The target is YybR, a putative helix-turn-helix transcriptional regulator from Actinomycetes; the sequence used here may be a single domain of it. The binding site is a mostly helical surface, rich in leucine and other nonpolar residues, with charged side chains among them.

Target sequence: MLVLAALTESDYRFNALRRRVDGVSERMLAQTLQTLERDGLIVRTVLETIPPKVEYSLTPLGREVGSRLTDLIELIEGSMPAVLEARAEHDAR

The starting design, an 86-residue helical minibinder: SSEEEAARDLRRVGSLGRELVEKVMEQFSSPGGGEFADRVLEVLDKLEETVDRLLARRVAPRVMRKIKALVRALKFIVEELKRRRQ

Computed backbone of the complex, before any changes:
Amino acid sequence: MLVLAALTESDYRFNALRRRVDGVSERMLAQTLQTLERDGLIVRTVLETIPPKVEYSLTPLGREVGSRLTDLIELIEGSMPAVLEARAEHDAR
Amino acid sequence: SSEEEAARDLRRVGSLGRELVEKVMEQFSSPGGGEFADRVLEVLDKLEETVDRLLARRVAPRVMRKIKALVRALKFIVEELKRRRQ
């Protein structure tokens, strides 16, 4: 699960996002969010300062990048095995 | 043979798709992190080249044209992100 794909579902606080994106460490996620923010793909919003509450959401550009990446990956993963299998079956005749 | 080349290119499309996912994850985990656009564009360029070879051979052209359109749309967006950082 890509971080951008998770954020197309809803806004997330850090720990909720970490639970949603299996297999990502806290350090990796923090670095990812910093990079996405620097590149203008997400917005980091401070909801409260005491105790600190921070929420992450997509910018319009981040939503477009996230949806295009998801569409591309799903198309490749959904079609390449079937294309390869069909050609192998044809060649085996 | 040309059939073997097409099969290799089809498998390469799959591996480049997996590499795209990995590069997106690696780019975000790298301490320097600043060249997200370049790492993604490198994979997208290789993917487009491989798809173009498959299209020239008319291998799975409907699927390959859809993949190419998505690749080109992503390249345009990522290049725009790169320009904004200058």

Structures and binding effects alike are computed by a model, not measured. Each trial makes one replacement in the binder and is compared with the current lead, the best design up to that point.

Binder Val63, in helix 3, grazes the target's Leu75, Ser79 and Met80. Would Val63 to Arg make a stronger or a weaker candidate for binding? Weaker, the model predicts. Arg63 rests against target Ser79, but binder Arg11, Val59 and Met64 lose contacts, suggesting that the long, charged side chain unsettles nearby packing.

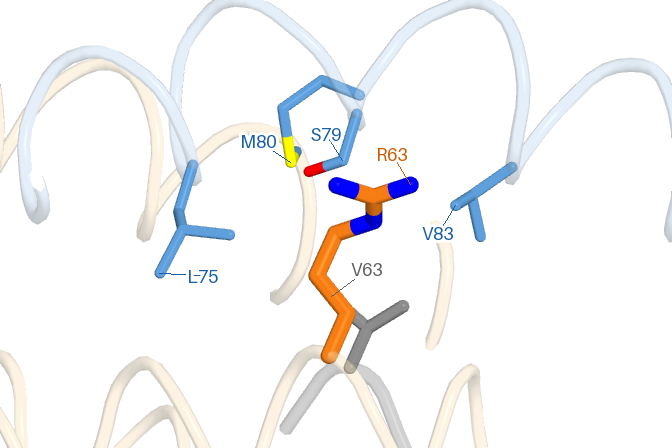
Val63 to Arg, with the old side chain gray, the new one orange, and target Leu75, Ser79, Met80 and Val83 blue. Dashes in these pictures mark polar contacts in a single prediction; some don't hold up in repeat predictions, and the text doesn't count them.

Binder Leu20, in helix 1, lies against target Leu69. What does Leu20 to Tyr do to complex formation? It is predicted to be strongly disfavoured. No reliable bound arrangement emerges, perhaps because a rigid ring with a polar tip cannot fit where leucine meets leucine.

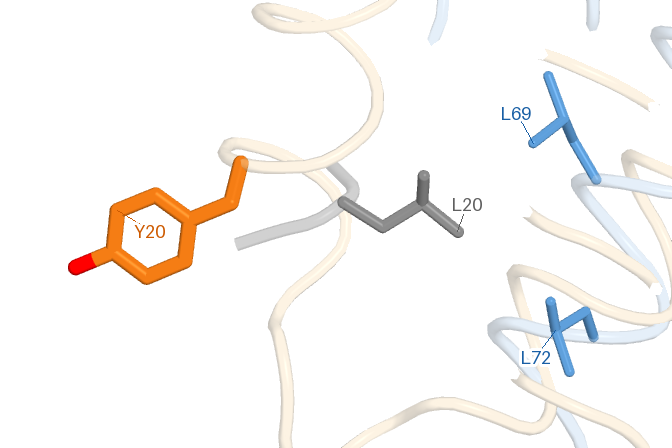
Leu20 to Tyr, overlaid on the earlier design's pose, with target Leu69 and Leu72.

Binder Arg84, late in helix 3, only brushes target Leu61. Should we worry about Arg84 to Tyr? Yes, binding is predicted to worsen. The model cannot place this variant with confidence, and so faint an original contact does not explain why.

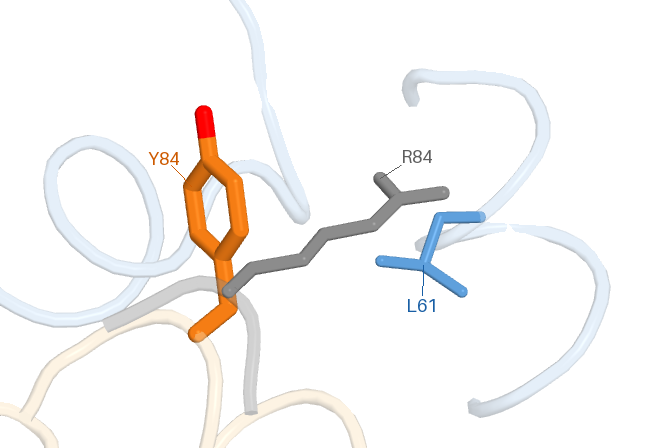
Arg84 to Tyr, with target Leu61.

Binder Gly33 sits in a loop and has no lasting contact with the target. Is Gly33 to Leu harmful or helpful? Very harmful, by prediction. The binder's placement becomes uncertain. Glycine allows backbone angles that leucine does not, so the loop may need it to turn.

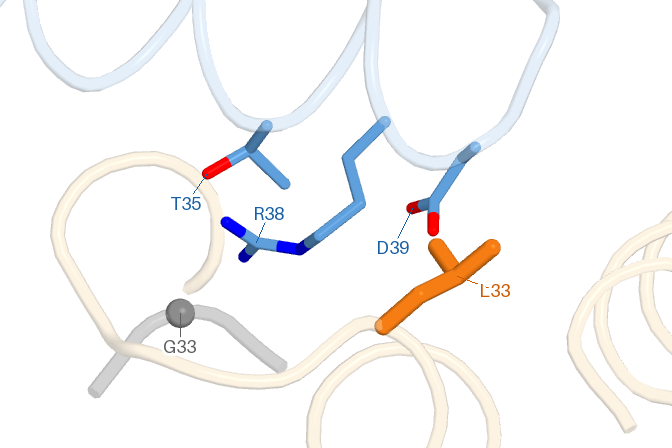
Gly33 to Leu, overlaid on the earlier design's pose, with target Thr35, Arg38 and Asp39.

Binder Arg85, in helix 3, forms a salt bridge with target Asp39. Should the Arg85 to Glu variant bind worse than the current lead? Yes, it is expected to. Glu85 puts a negative charge beside that aspartate. Trading attraction for repulsion probably outweighs the contacts gained elsewhere with target Leu2 and Thr32.

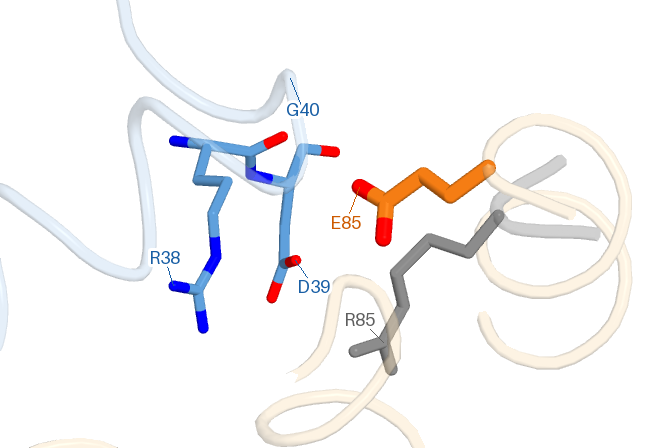
Arg85 to Glu, with target Arg38, Asp39 and Gly40.

Binder Ile67, in helix 3, nestles against target Leu75 and Ile76. Would Ile67 to Ala give a stronger or a weaker candidate? Much weaker, according to the prediction. The model finds no convincing complex; alanine's lone methyl group likely leaves a gap in the middle of the nonpolar interface.

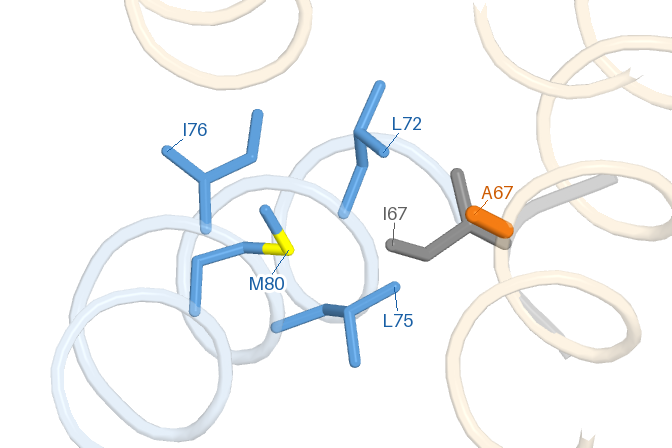
Ile67 to Ala, with target Leu72, Leu75, Ile76 and Met80.

Binder Ala7, early in helix 1, just reaches target Leu84 and Arg87. How does Ala7 to Tyr affect complex formation? It is predicted to be favoured, and this variant becomes the current lead. Tyr7 lies against target Arg87, Ala88 and Asp91, hydrogen bonding to Asp91 and to the backbone of the other two. The ring probably spans a space that alanine cannot, bringing its hydroxyl to polar partners.

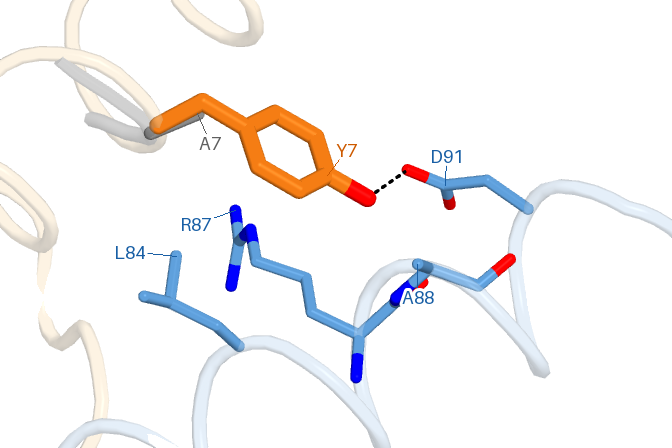
Ala7 to Tyr, with target Leu84, Arg87, Ala88 and Asp91.

With Tyr7 in place, binder Val63 lightly touches target Ser79 and Met80. Is Val63 to Arg a cause for concern in this setting? Yes, predicted binding worsens sharply. Arg63 meets target Gly78 and Ser79 and hydrogen bonds to the backbone of Leu75, but binder Tyr7 loses its bonds to the target backbone. As before, arginine seems to gain local contacts at the expense of the wider fit.

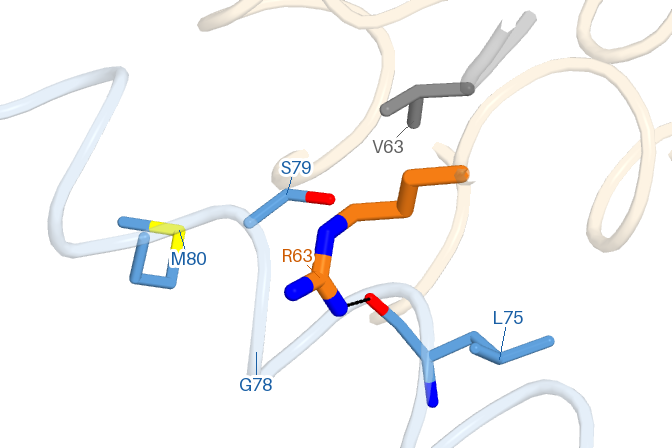
Val63 to Arg, with target Leu75, Gly78, Ser79 and Met80.

Binder Gln27, in helix 1, rests on target Thr32. Does Gln27 to Phe hurt or help? It is predicted to help greatly, and the current lead now carries both Tyr7 and Phe27. The new ring only skims target Thr35, so its own contacts do not explain the gain. Its neighbour Phe28 gains packing against target Leu4 and Leu36 while some contacts elsewhere lapse, which suggests that the binder settles differently on the site.

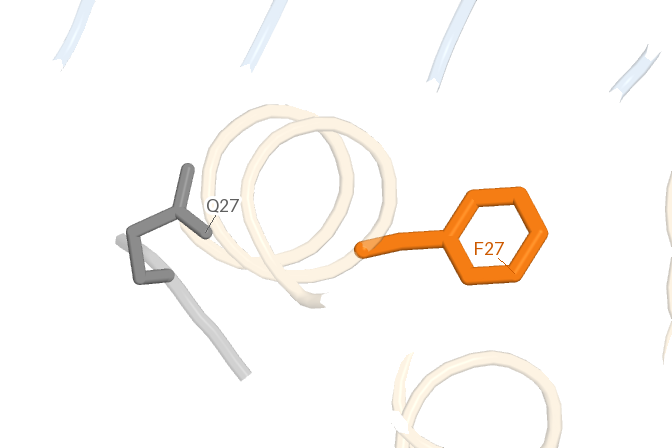
Gln27 to Phe, with the old binder overlaid on the new pose and no target residue near enough to draw.

Binder Gly14, in helix 1, makes glancing contact with target Ile76 and Met80. Should the Gly14 to Met variant bind worse than the current lead? No, it is predicted to bind about as well, and it is not kept. Met14 lies against target Met80 and Pro81, but binder Ile67 loses target Ile76, so gains and losses may cancel.

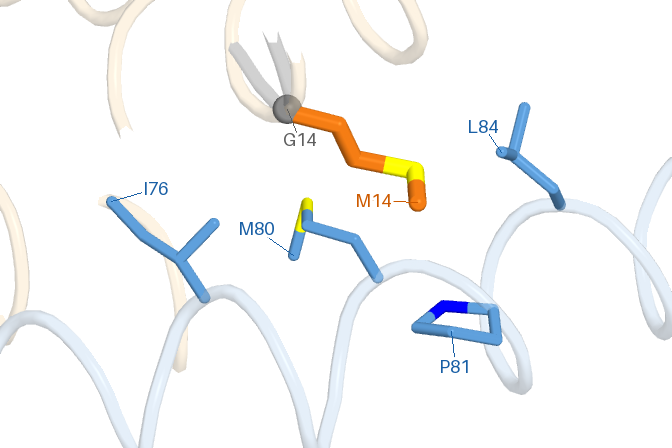
Gly14 to Met, with target Ile76, Met80, Pro81 and Leu84.

Binder Leu47, in helix 2, is just within reach of target Leu72 and Ile76. Is the Leu47 to Pro variant a stronger or a weaker candidate? Far weaker, as modelled. No dependable pose is found. Proline lacks the backbone hydrogen that a helix needs for bonding, so the damage is probably to the binder's own fold.

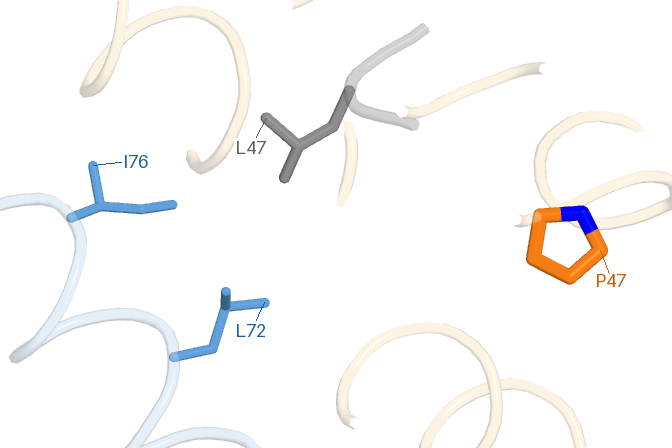
Leu47 to Pro, overlaid on the earlier design's pose, with target Leu72 and Ile76.

Binder Ala73, in helix 3, touches target Arg68. What follows for complex formation from Ala73 to Glu? It is predicted to be essentially unaffected, and the current lead stands. Glu73 forms a salt bridge with that arginine, but such a pair may only repay the cost of displacing water from the charges.

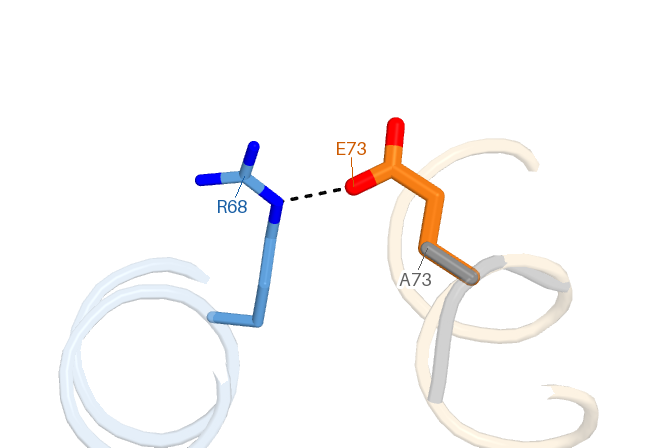
Ala73 to Glu, with target Arg68.

Binder Phe28, in helix 1, sits among target Leu4, Leu36 and Leu41. Is there reason to worry about Phe28 to Tyr? Yes, binding is predicted to be far worse. Tyr28 touches the same leucines, so its partners alone do not reveal the problem. The likely cost is burying a hydroxyl among side chains that cannot hydrogen bond to it.

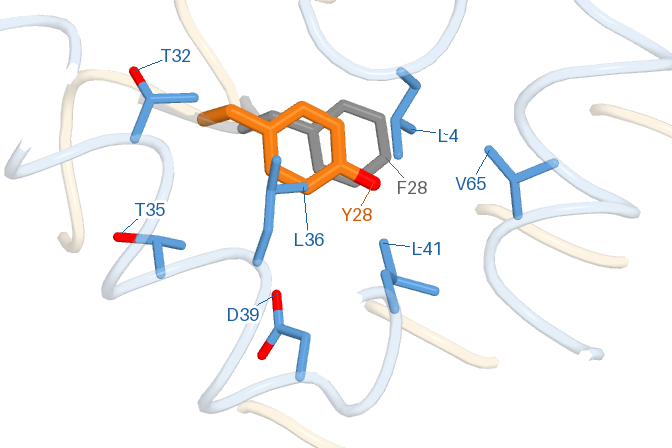
Phe28 to Tyr, with target residues including Leu4, Leu36 and Leu41.

Binder Ser29, in helix 1, makes a backbone hydrogen bond to target Gln31. Is Ser29 to Ala harmful or helpful? Neither, the model suggests, so serine stays. Ala29 retains the bond, presumably because it never depends on the serine hydroxyl.

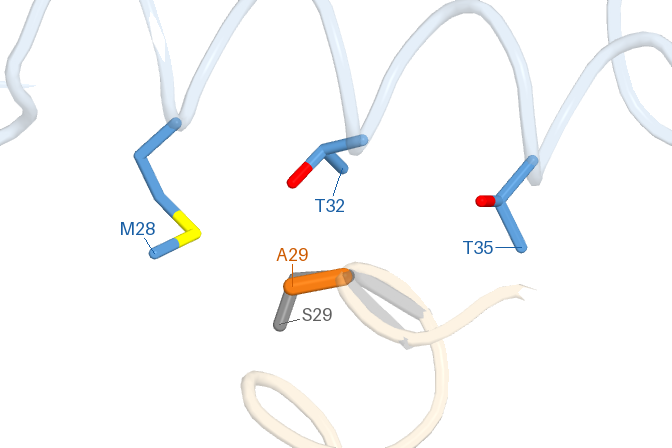
Ser29 to Ala, with target Met28, Thr32 and Thr35.

Binder Leu81, in helix 3, presses against target Leu41. Should we expect the Leu81 to Glu variant to bind worse than the current lead? Yes, the prediction is far worse. The model settles on no trustworthy arrangement. Glutamate would bring a charge onto a nonpolar patch near target Asp39, plausibly adding repulsion to lost packing.

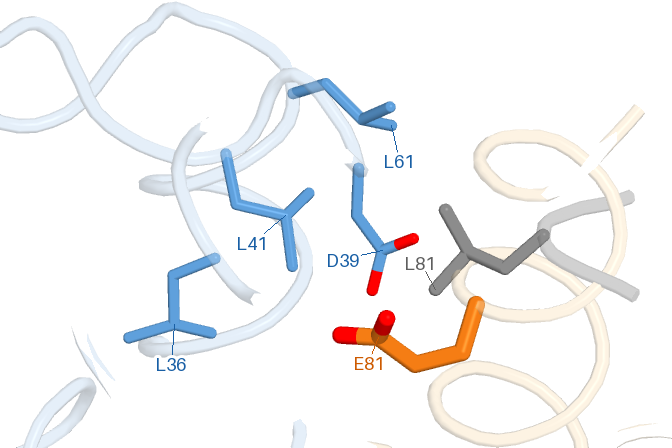
Leu81 to Glu, overlaid on the earlier design's pose, with target Leu36, Asp39, Leu41 and Leu61.

Binder Ala73 still lies against target Arg68. Would Ala73 to Phe make a stronger or a weaker candidate? Neither; it is modelled as roughly equivalent and is not carried forward. Phe73 reaches target Glu64 as well as Arg68, while binder Ile77 and Leu74 lose their respective contacts with those residues. The ring may simply take over its neighbours' work.

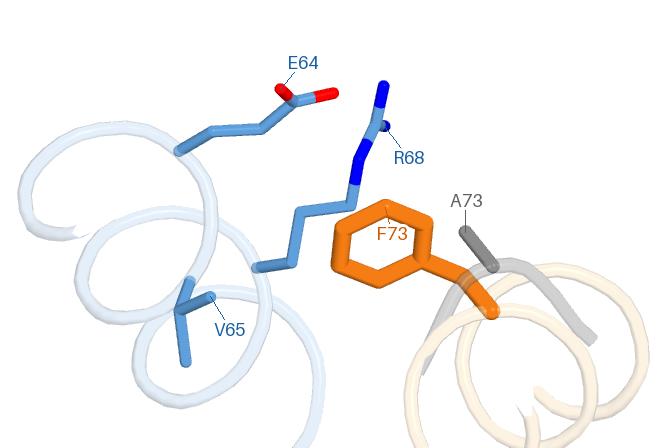
Ala73 to Phe, with target Glu64, Val65 and Arg68.

Binder Leu70, in helix 3, contacts target Arg68, Asp71 and Leu72. How does complex formation respond to Leu70 to Gln? It is predicted to stay about the same, and leucine is retained. Gln70 still touches target Leu72 and hydrogen bonds to Arg68, so this partly polar spot seems to accept either chemistry. Binder Tyr7 also loses its bonds to target Arg87 and Asp91, a caution against treating any one bond as essential.

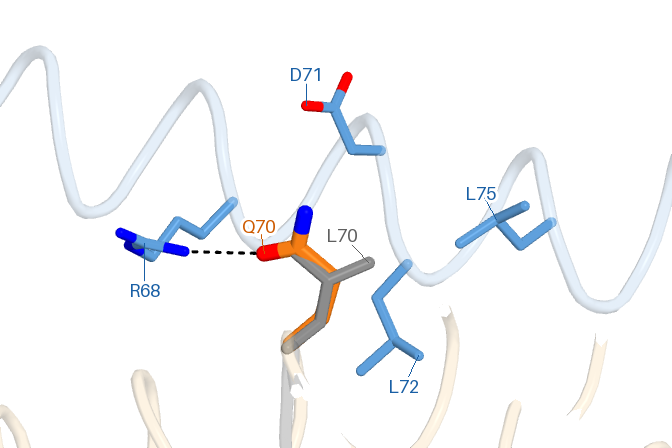
Leu70 to Gln, with target Arg68, Asp71, Leu72 and Leu75.

Binder Lys66, in helix 3, brushes target Leu75. Should Lys66 to Trp worry us? Yes, a large loss of binding is predicted. The variant cannot be placed reliably, so there are no new contacts to explain this. The bulky indole may crowd the interface where flexible lysine can bend toward water.

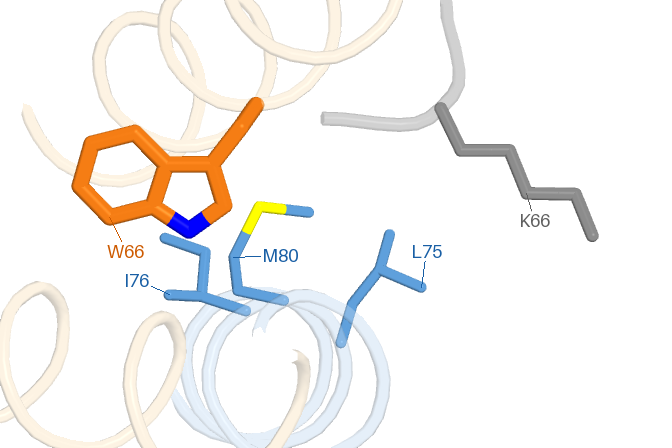
Lys66 to Trp, overlaid on the earlier design's pose, with target Leu75, Ile76 and Met80.

Binder Leu81 remains against target Leu41. Would the Leu81 to Tyr variant bind worse than the current lead? Yes, much worse by prediction. Tyr81 lies against target Asp39 instead, and binder Ile67, Leu70 and Ile77 lose contacts along helix 3. Together with the glutamate trial, this suggests that the position needs a nonpolar side chain of about leucine's size.

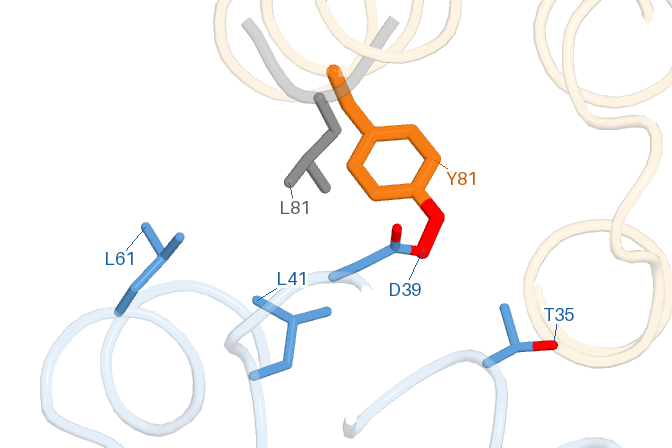
Leu81 to Tyr, with target Thr35, Asp39, Leu41 and Leu61.

The best design overall carries Ala7 to Tyr and Gln27 to Phe. It is predicted to bind far better than the starting design, and its interface is modelled with confidence.

Final sequence: SSEEEAYRDLRRVGSLGRELVEKVMEFFSSPGGGEFADRVLEVLDKLEETVDRLLARRVAPRVMRKIKALVRALKFIVEELKRRRQ

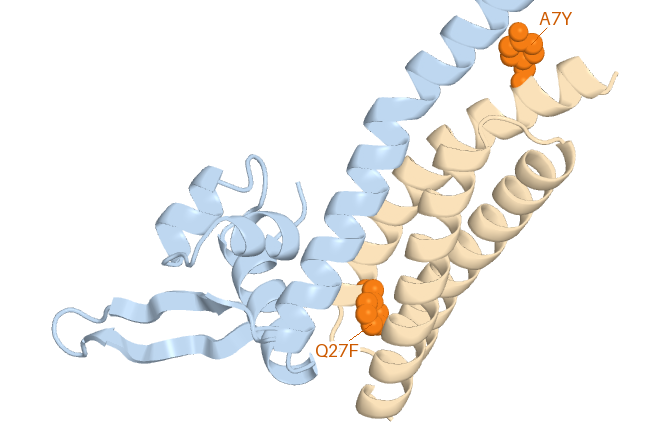
The whole final complex, with the target pale blue, the binder pale orange, and the replaced side chains, Tyr7 and Phe27, as orange spheres.

For this target, the predictions favour a closely fitted nonpolar face built from binder helices 1 and 3. Phe28 suits the target's leucine cluster as a ring without a hydroxyl, Ile67 supplies aliphatic bulk against target Leu72, Leu75 and Ile76, and leucine is preferred over the alternatives tried at binder positions 20 and 81. Binder Leu10, Val13, Leu74 and Ile77 extend this face, though no trial tests them. The predicted gains come from aromatic residues in helix 1: tyrosine at position 7, reaching the target's polar edge, and phenylalanine at 27, which may act indirectly. At binder position 85, a positive charge is favoured opposite target Asp39.

Binder positions 14, 29, 70 and 73 tolerate the replacements tried, but extra contacts there, even a salt bridge, bring no predicted gain. The predictions argue against arginine at binder position 63, tryptophan at 66, alanine at 67, glutamate at 81 or 85, and tyrosine at 20, 28, 81 or 84. They also favour keeping the binder's loop Gly33 and avoiding proline at 47, positions that hardly meet the target but probably hold the binding face in shape.